The target is a bacterial acylphosphatase, a small enzyme that hydrolyses acyl phosphates. The binder was a nanobody, numbered sequentially along its chain.

Target sequence: MKKHFKIKITGRVQGVWYRGSMQKKARQLGLSGFVRNETDGSVYAEAEGEEGKIKELVEWCRHGPELAKVEKVEVQEGAICEYMSFDILR

Starting nanobody: QVQLQESGGGLVQPGGSLRLSCAASGLSITDSVLSWYRQAPGKERELVATTSTSGGITQYADSVKGRFTISRDNAKNTVSLQMNSLKPEDTAVYYCNLELFTGYGEYDYWGQGTQVTVSS

Co-folded model of the target and the binder:
């Protein structure tokens, strides 16, 4: 069953290739959605797809790419949006 | 070498329309984040519109929502901004921006800008 999750990643997560790395991981997992930087320094994402695959993505988010220092990952279920791919947004 | 070239600016009366275009060379715009920014005299540059790497998600500044539309044409390697119902406060230099995401980094590219003047 397709699920939608909103993900907020807090820490030293901007300027460390987080968005590009997350897009690559999400695509490998067959997920759709997007990732963007937030003005407060966090990274925000939405992921849609098979719930087990979303859980795998969230576990990856807790570590991120090598240069990231992730302090917190907040996850909230949301309504399906029917994204067609996993995109990077400004 | 990557180059962005804007076109379509000019003088227009309030209520009029203009379509800006940005042609990219030196890379494909596929899988790039594309945006339009503007800077009015004495003001800081502000984001006007942005479209996601696939083009499936767009976002706009509140001041232009419902009036401006960003679009991308991967086959022509261009991004456009349709500007309708123009107001004097839309007067600015408009810049095209491309963010490229690679396995080795993130890169920003900027055009030189095109002047839009909305005046009676």
């Amino acid at each position: 069953m397709k699920k939608h999750f909103k993900i907020k990643i807090t820490g030293r997560v901007q300027g460390v290739w987080y968005r590009g790395s997350m897009q690559k991981k999400a695509r490998q997992l067959g997920l759709s959605g997007f990732v963007r930087n937030e003005t407060d320094g966090s990274v925000y994402a939405e992921a849609e797809g098979e719930e087990g695959k979303i859980k795998e993505l969230v576990e990856w988010c807790r570590h991120g790419p090598e240069l990231a220092k992730v302090e917190k990952v907040e996850v909230q279920e949301g309504a399906i949006c029917e994204y067609m791919s996993f995109d990077i947004l400004r | 070498q990557v180059q962005l070239q804007e076109s379509g600016g000019g003088l227009v009366q309030p209520g009029g329309s203009l379509r800006l275009s940005c042609a990219a060379s030196g890379l494909s715009i596929t899988d790039s984040v594309l945006s339009w920014y503007r800077q009015a005299p004495g003001k800081e540059r502000e984001l006007v519109a942005t479209t996601s790497t696939s083009g499936g998600i767009t976002q706009y500044a509140d001041s232009v929502k419902g009036r401006f539309t960003i679009s991308r044409d991967n086959a022509k390697n261009t991004v456009s901004l349709q500007m309708n119902s123009l107001k004097p406060e839309d007067t600015a230099v408009y810049y095209c921006n491309l963010e490229l995401f690679t396995g080795y980094g993130e890169y920003d590219y900027w055009g030189q800008g095109t002047q839009v003047t909305v005046s009676s």

The target's site spanned a helical face (R19, G20, S21, Q23, K24, R27), strand residues (F34, R36, F86 to L89) and loop residues (W17, Y83, S85, R90). Nothing was tested at the bench: all structures and effects on binding came from computation.

At the start, the nanobody's CDR2 lay along target residues S85 to L89, while CDR3 reached W17, R19, I88 and R90. Each mutant was made from the best design so far, called the parent, and compared with it.

The first mutation was G103A, at a CDR3 glycine with no stable contact to the target. Introducing it was predicted to raise binding, and the mutant became the parent. The new methyl group rested against S21 on the target helix. It probably filled a small gap, and alanine may also have made the loop less flexible.

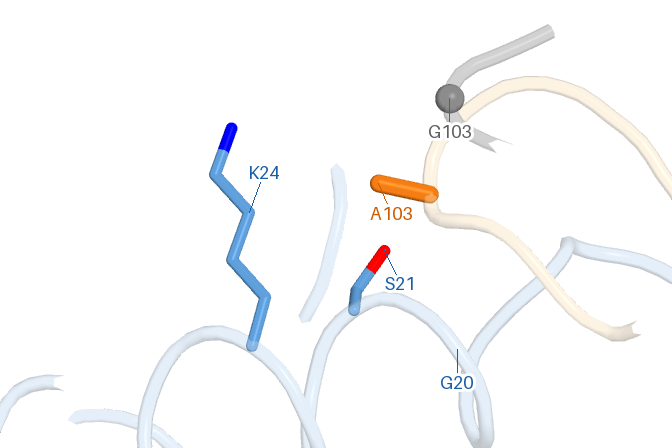
G103A, with the old binder laid onto the new pose, the old residue in gray, the new one in orange and target residues G20, S21 and K24 in blue. Each close-up shows one of several predicted models, with close polar atoms joined by dashes; the text follows the consensus of the predictions, so the two can differ.

T53S changed a CDR2 threonine that hydrogen-bonded to the target's Q23, D87 and I88 backbone, and also packed against I88. Set against the parent, the mutant was computed to be worse and was dropped. Serine kept the bonds to Q23 and I88 but lost the D87 bond and the packing. Since both side chains carry a hydroxyl, the threonine's methyl group was probably what mattered.

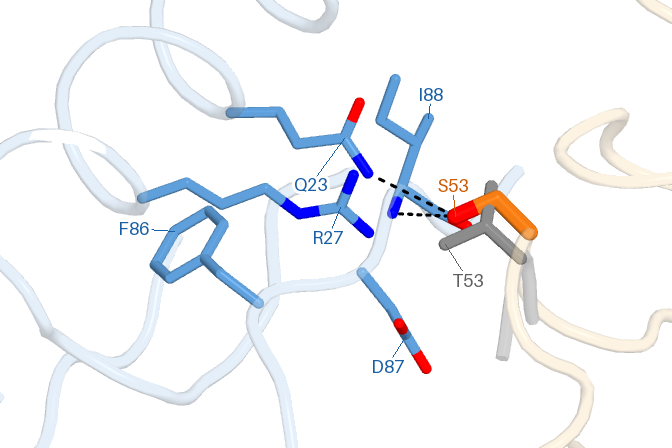
T53S with target residues Q23, R27, F86, D87 and I88.

Q59E altered a CDR2 glutamine that lay against the target's L89. In the model, this variant looked like a better binder than the parent, and it was carried forward. Glutamate kept the L89 contact and formed a salt bridge with the target's R36. The two side chains are nearly the same shape, so the added charge was the likely source of the gain.

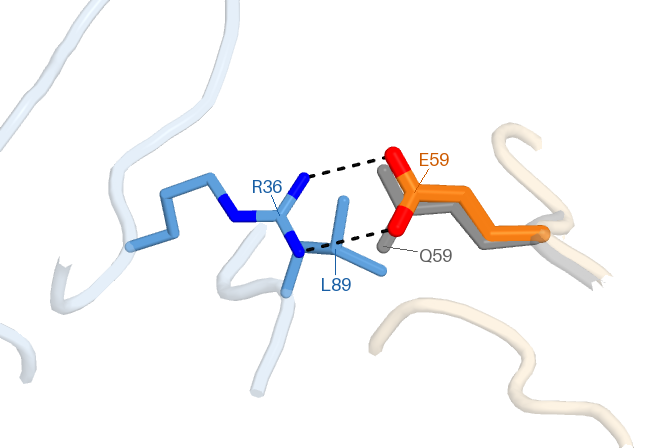
Q59E with target residues R36 and L89.

T102S/A103W changed neighbouring CDR3 residues: T102 grazed the target's W17, G20 and S21, and A103 sat against S21. The pair was predicted to lower binding sharply and was discarded. S102 made a backbone hydrogen bond to W17, but W103 only brushed W17 and left S21. Elsewhere, the binder's E99 gained a salt bridge to the target's R19, and T53 lost its bond to D87. Tryptophan may have been too large for the space by the helix, though neither mutation was tried alone.

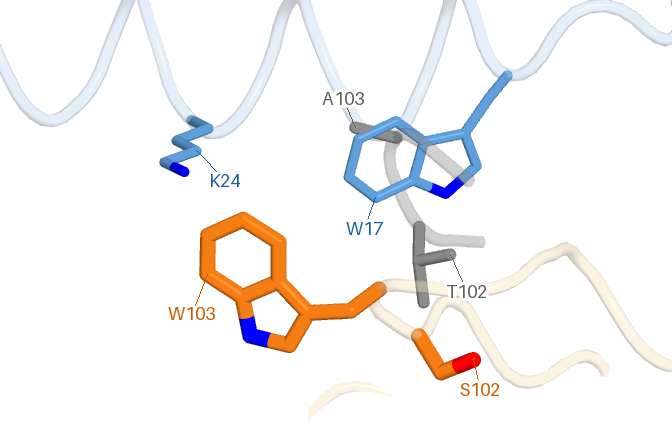
T102S/A103W with target residues W17 and K24, the old binder laid onto the new pose.

L100V/F101Y also lay in CDR3, where L100 made no lasting target contact and F101 packed against the target's R19 and I88. The computed comparison favored the mutant, which became the parent, now carrying G103A/Q59E/L100V/F101Y. V100 stayed off the target and Y101 had the same partners as phenylalanine, so the contacts did not explain the gain. Valine may have shaped the loop, or the tyrosine hydroxyl may have suited the polar surroundings, but the credit could not be divided.

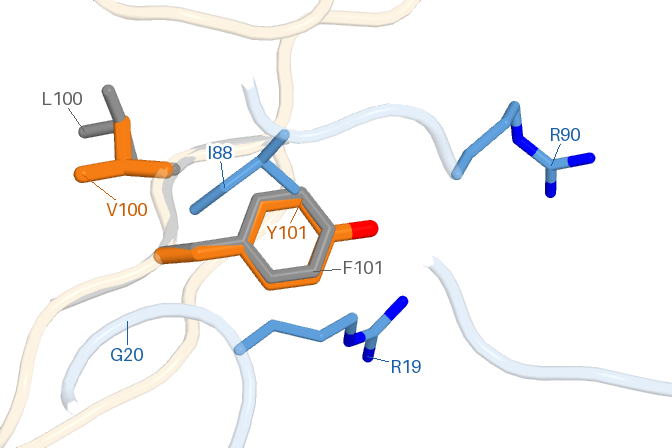
L100V/F101Y with target residues R19, G20, I88 and R90.

Y101F/A103G restored the starting residues at two CDR3 positions, where Y101 lay against the target's R19 and I88, and A103 against S21. The variant looked like a far worse binder in the model and was not kept. F101 held the same contacts, but G103 left S21 and merely skimmed W17, and the binder's Y104 lost a hydrogen bond to the target's K24. This agreed with the earlier benefit of alanine, although the missing tyrosine hydroxyl may also have contributed.

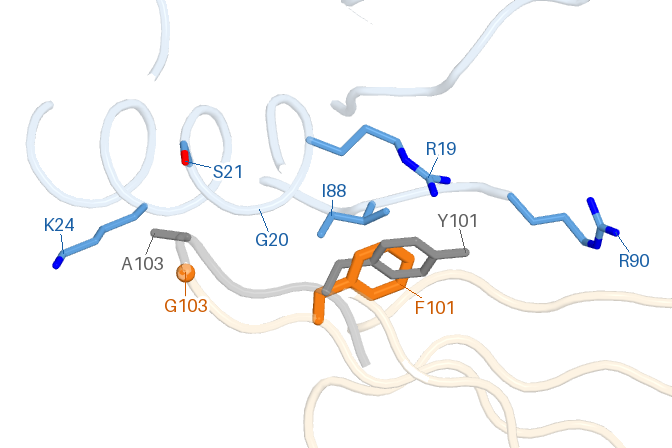
Y101F/A103G with target residues R19, G20, S21, K24, I88 and R90.

T50N replaced a CDR2 threonine that packed against the target's R90. Introducing it was predicted to lower binding, so the parent stayed. Asparagine still touched R90, but the binder's framework residue L47 no longer did. The longer, more polar amide may have disturbed the way the arginine settled against the nanobody.

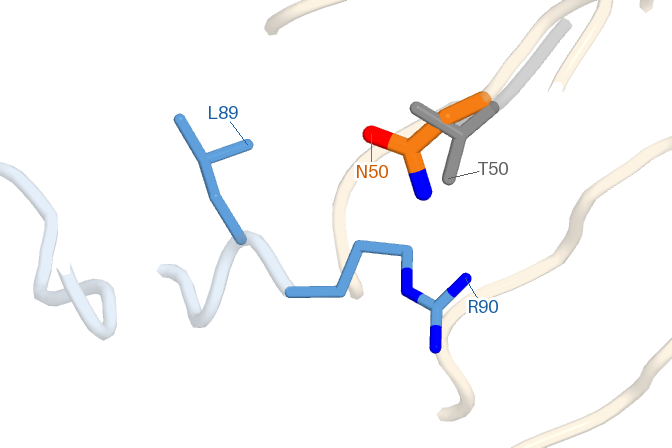
T50N with target residues L89 and R90.

G55I put a branched side chain on a CDR2 glycine that only grazed the target's D87. Relative to the parent, the predicted result was far worse, and the mutant was rejected. Isoleucine found no stable target contact, and the contacts offered little to explain so large a drop. Glycine allows backbone angles that isoleucine resists, so the mutation may have strained the turn next to the binder's S52, T53 and S54.

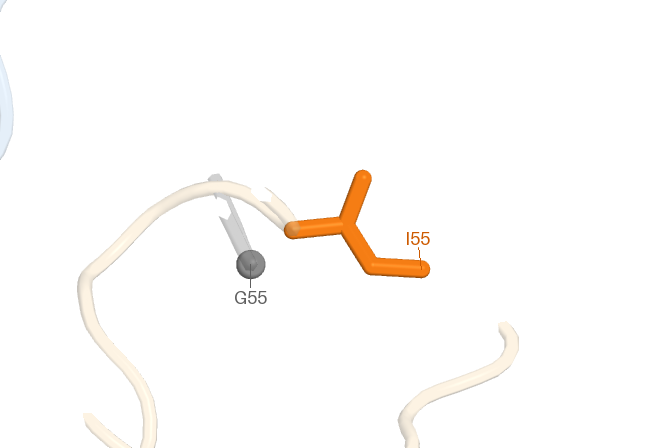
G55I, with no target residue close enough to be drawn.

S35T added a methyl group to a CDR1 serine in marginal contact with the target's R90. The modelled variant looked like neither a better nor a worse binder, and the parent was retained. Threonine touched R90 just as lightly, which suggested room for the methyl but little for it to do.

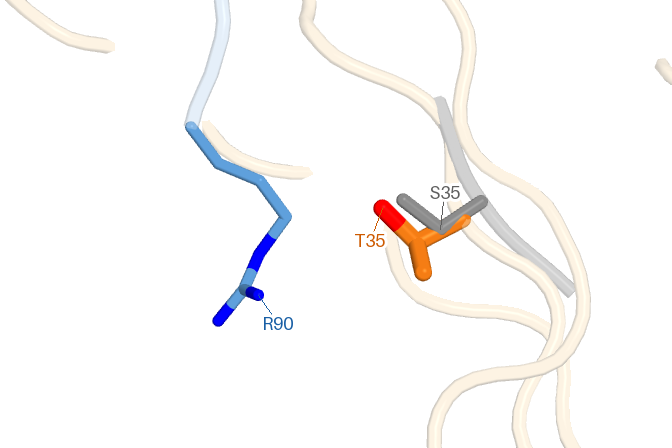
S35T with target residue R90.

E59Q/A103G reverted the CDR2 glutamate paired with the target's R36 and the CDR3 alanine resting on S21. Together, these mutations were predicted to weaken binding, and they were not carried forward. Q59 packed against L89 without the salt bridge, while G103 made only glancing contact with W17, G20 and S21. The bond from the binder's Y104 to the target's K24 disappeared again. Its loss in both glycine revertants hinted that A103 helped position its neighbour.

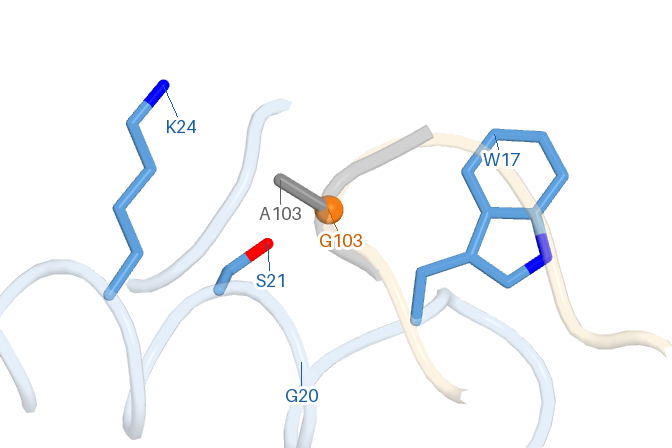
A103G from the E59Q/A103G mutant, with target residues W17, G20, S21 and K24.

Y101L exchanged the CDR3 ring lying on the target's R19 and I88 for an aliphatic side chain. The mutant was computed to be far worse than the parent and was set aside. Leucine still reached both residues, but the surrounding contacts shifted. The binder lost the D31 salt bridge to the target's R27, the Y37 hydrogen bond to R90 and the A103 contact with S21. New contacts from its V33, E99 and E106 to the target's L89, R19 and G15, respectively, evidently did not compensate. A flat ring, which can lie along an arginine, probably seated the binder in a way leucine could not.

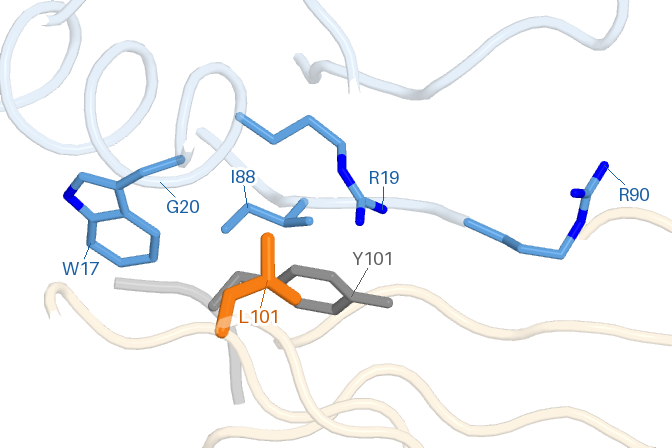
Y101L with target residues W17, R19, G20, I88 and R90.

S52H/Y101I involved two loops. In CDR2, S52 hydrogen-bonded to and packed against the target's D87, while in CDR3, Y101 covered R19 and I88. The variant looked like a far worse binder in the prediction and was dropped. It could not be placed reliably on the target, so there were no new contacts to interpret. Crowding at position 52 and loss of the ring at 101 were both plausible causes.

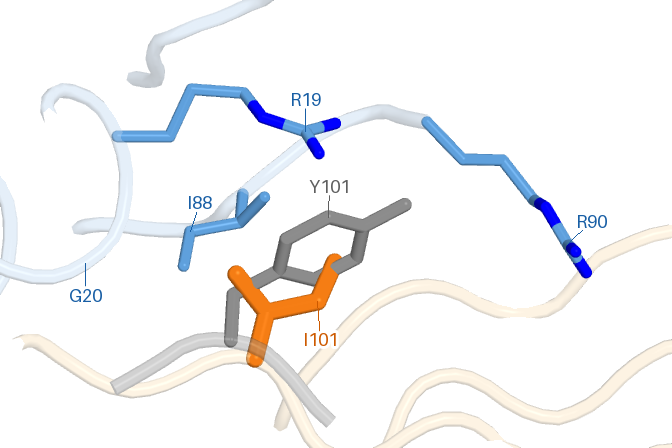
Y101I from the S52H/Y101I mutant, with target residues R19, G20, I88 and R90.

S52F changed only the CDR2 serine bonded to the target's D87. Introducing it was predicted to reduce binding greatly, and the parent stood. Phenylalanine packed against L89 instead of D87. The binder's S35 gained a hydrogen bond to the target's R90, but Y37 and L47 lost their contacts with that arginine, and V33 came away from I88. The ring could not replace the serine's hydrogen bond, and its bulk probably displaced the end of the target strand.

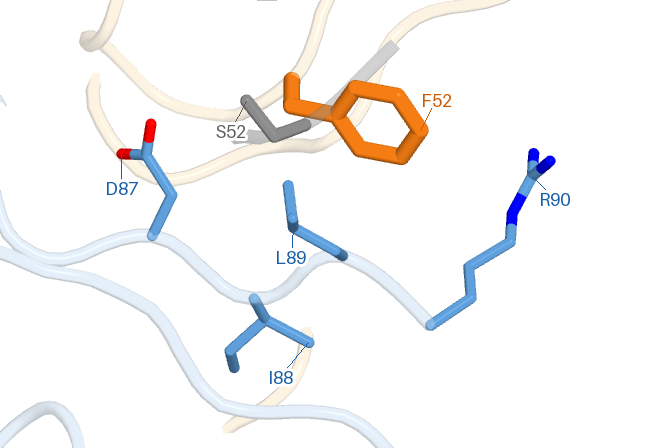
S52F with target residues D87, I88, L89 and R90.

S52L/T102S combined a mutation at the same D87-bound serine with one at the CDR3 threonine that skimmed the target's W17, G20 and S21. The computed comparison put the mutant far below the parent, and it was discarded. No trustworthy pose emerged. Given S52F, a bulky nonpolar residue at 52 was the likelier cause, but T102S was never tested separately.

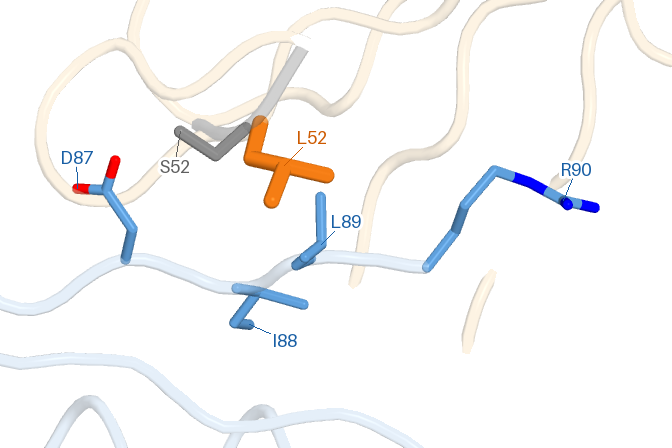
S52L from the S52L/T102S mutant, laid onto the parent's pose, with target residues D87, I88, L89 and R90.

T53N returned to the CDR2 threonine that hydrogen-bonded to the target's Q23 and I88 backbone and packed against I88. This variant looked like a much worse binder in the model and was not kept. Asparagine preserved all those contacts, so the local picture did not explain the drop. Elsewhere, the binder lost the D31 salt bridge to the target's R27, the L47 packing on R90 and the S54 backbone bond to D87, while G56, E99 and Y101 gained contacts with D87, R90 and R19, respectively. Taken with T53S, this suggested that threonine's branched shape helped align the interface.

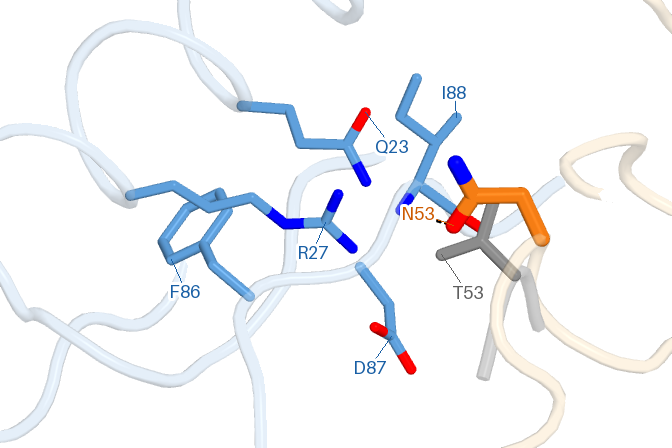
T53N with target residues Q23, R27, F86, D87 and I88.

Y101R placed a positive charge at the CDR3 position that packed against the target's R19 and I88. It was predicted to lower binding severely and was rejected. The model found no convincing arrangement for the complex. Repulsion from the target's R19 and nearby R90 may have added to the cost of losing the aromatic ring.

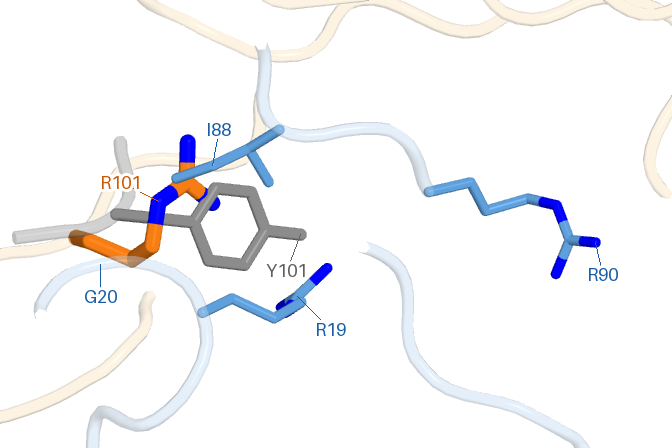
Y101R with target residues R19, G20, I88 and R90.

The best design overall was Q59E/L100V/F101Y/G103A. It was predicted to be a far better binder than the starting nanobody, although confidence in its modelled interface was only moderate.

Final nanobody: QVQLQESGGGLVQPGGSLRLSCAASGLSITDSVLSWYRQAPGKERELVATTSTSGGITEYADSVKGRFTISRDNAKNTVSLQMNSLKPEDTAVYYCNLEVYTAYGEYDYWGQGTQVTVSS

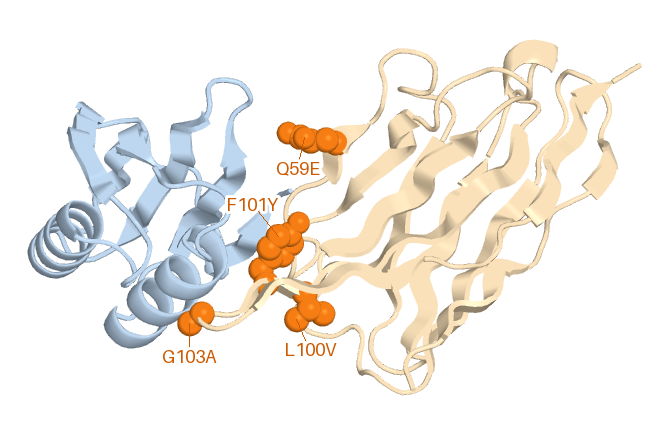
The whole final complex, with the target in pale blue, the binder in pale orange and the side chains that differ from the start as orange spheres.

The predictions favored a binder that met the target's S85 to L89 segment with small, polar CDR2 residues: serine at 52 for D87, threonine at 53 for Q23 and I88, and glycine at 55. The untested S54 added hydrogen bonds to S85 and D87. Against the helix, they favored an aromatic ring at binder position 101, on R19 and I88, and alanine at 103, on S21. Tyrosine at 101 was supported only in combination with other mutations.

The target's arginines were matched by acidic binder residues, with D31 at R27, E59 at R36, E99 at R90 and E106 at R19, though only position 59 was varied. The binder's Y37, L47 and T50 also surrounded R90, where position 35 accepted serine or threonine. The predictions argued against bulk at 52 and 55, and probably at 103, against serine or asparagine at 53, against asparagine at 50, and against an aliphatic or positively charged side chain at 101.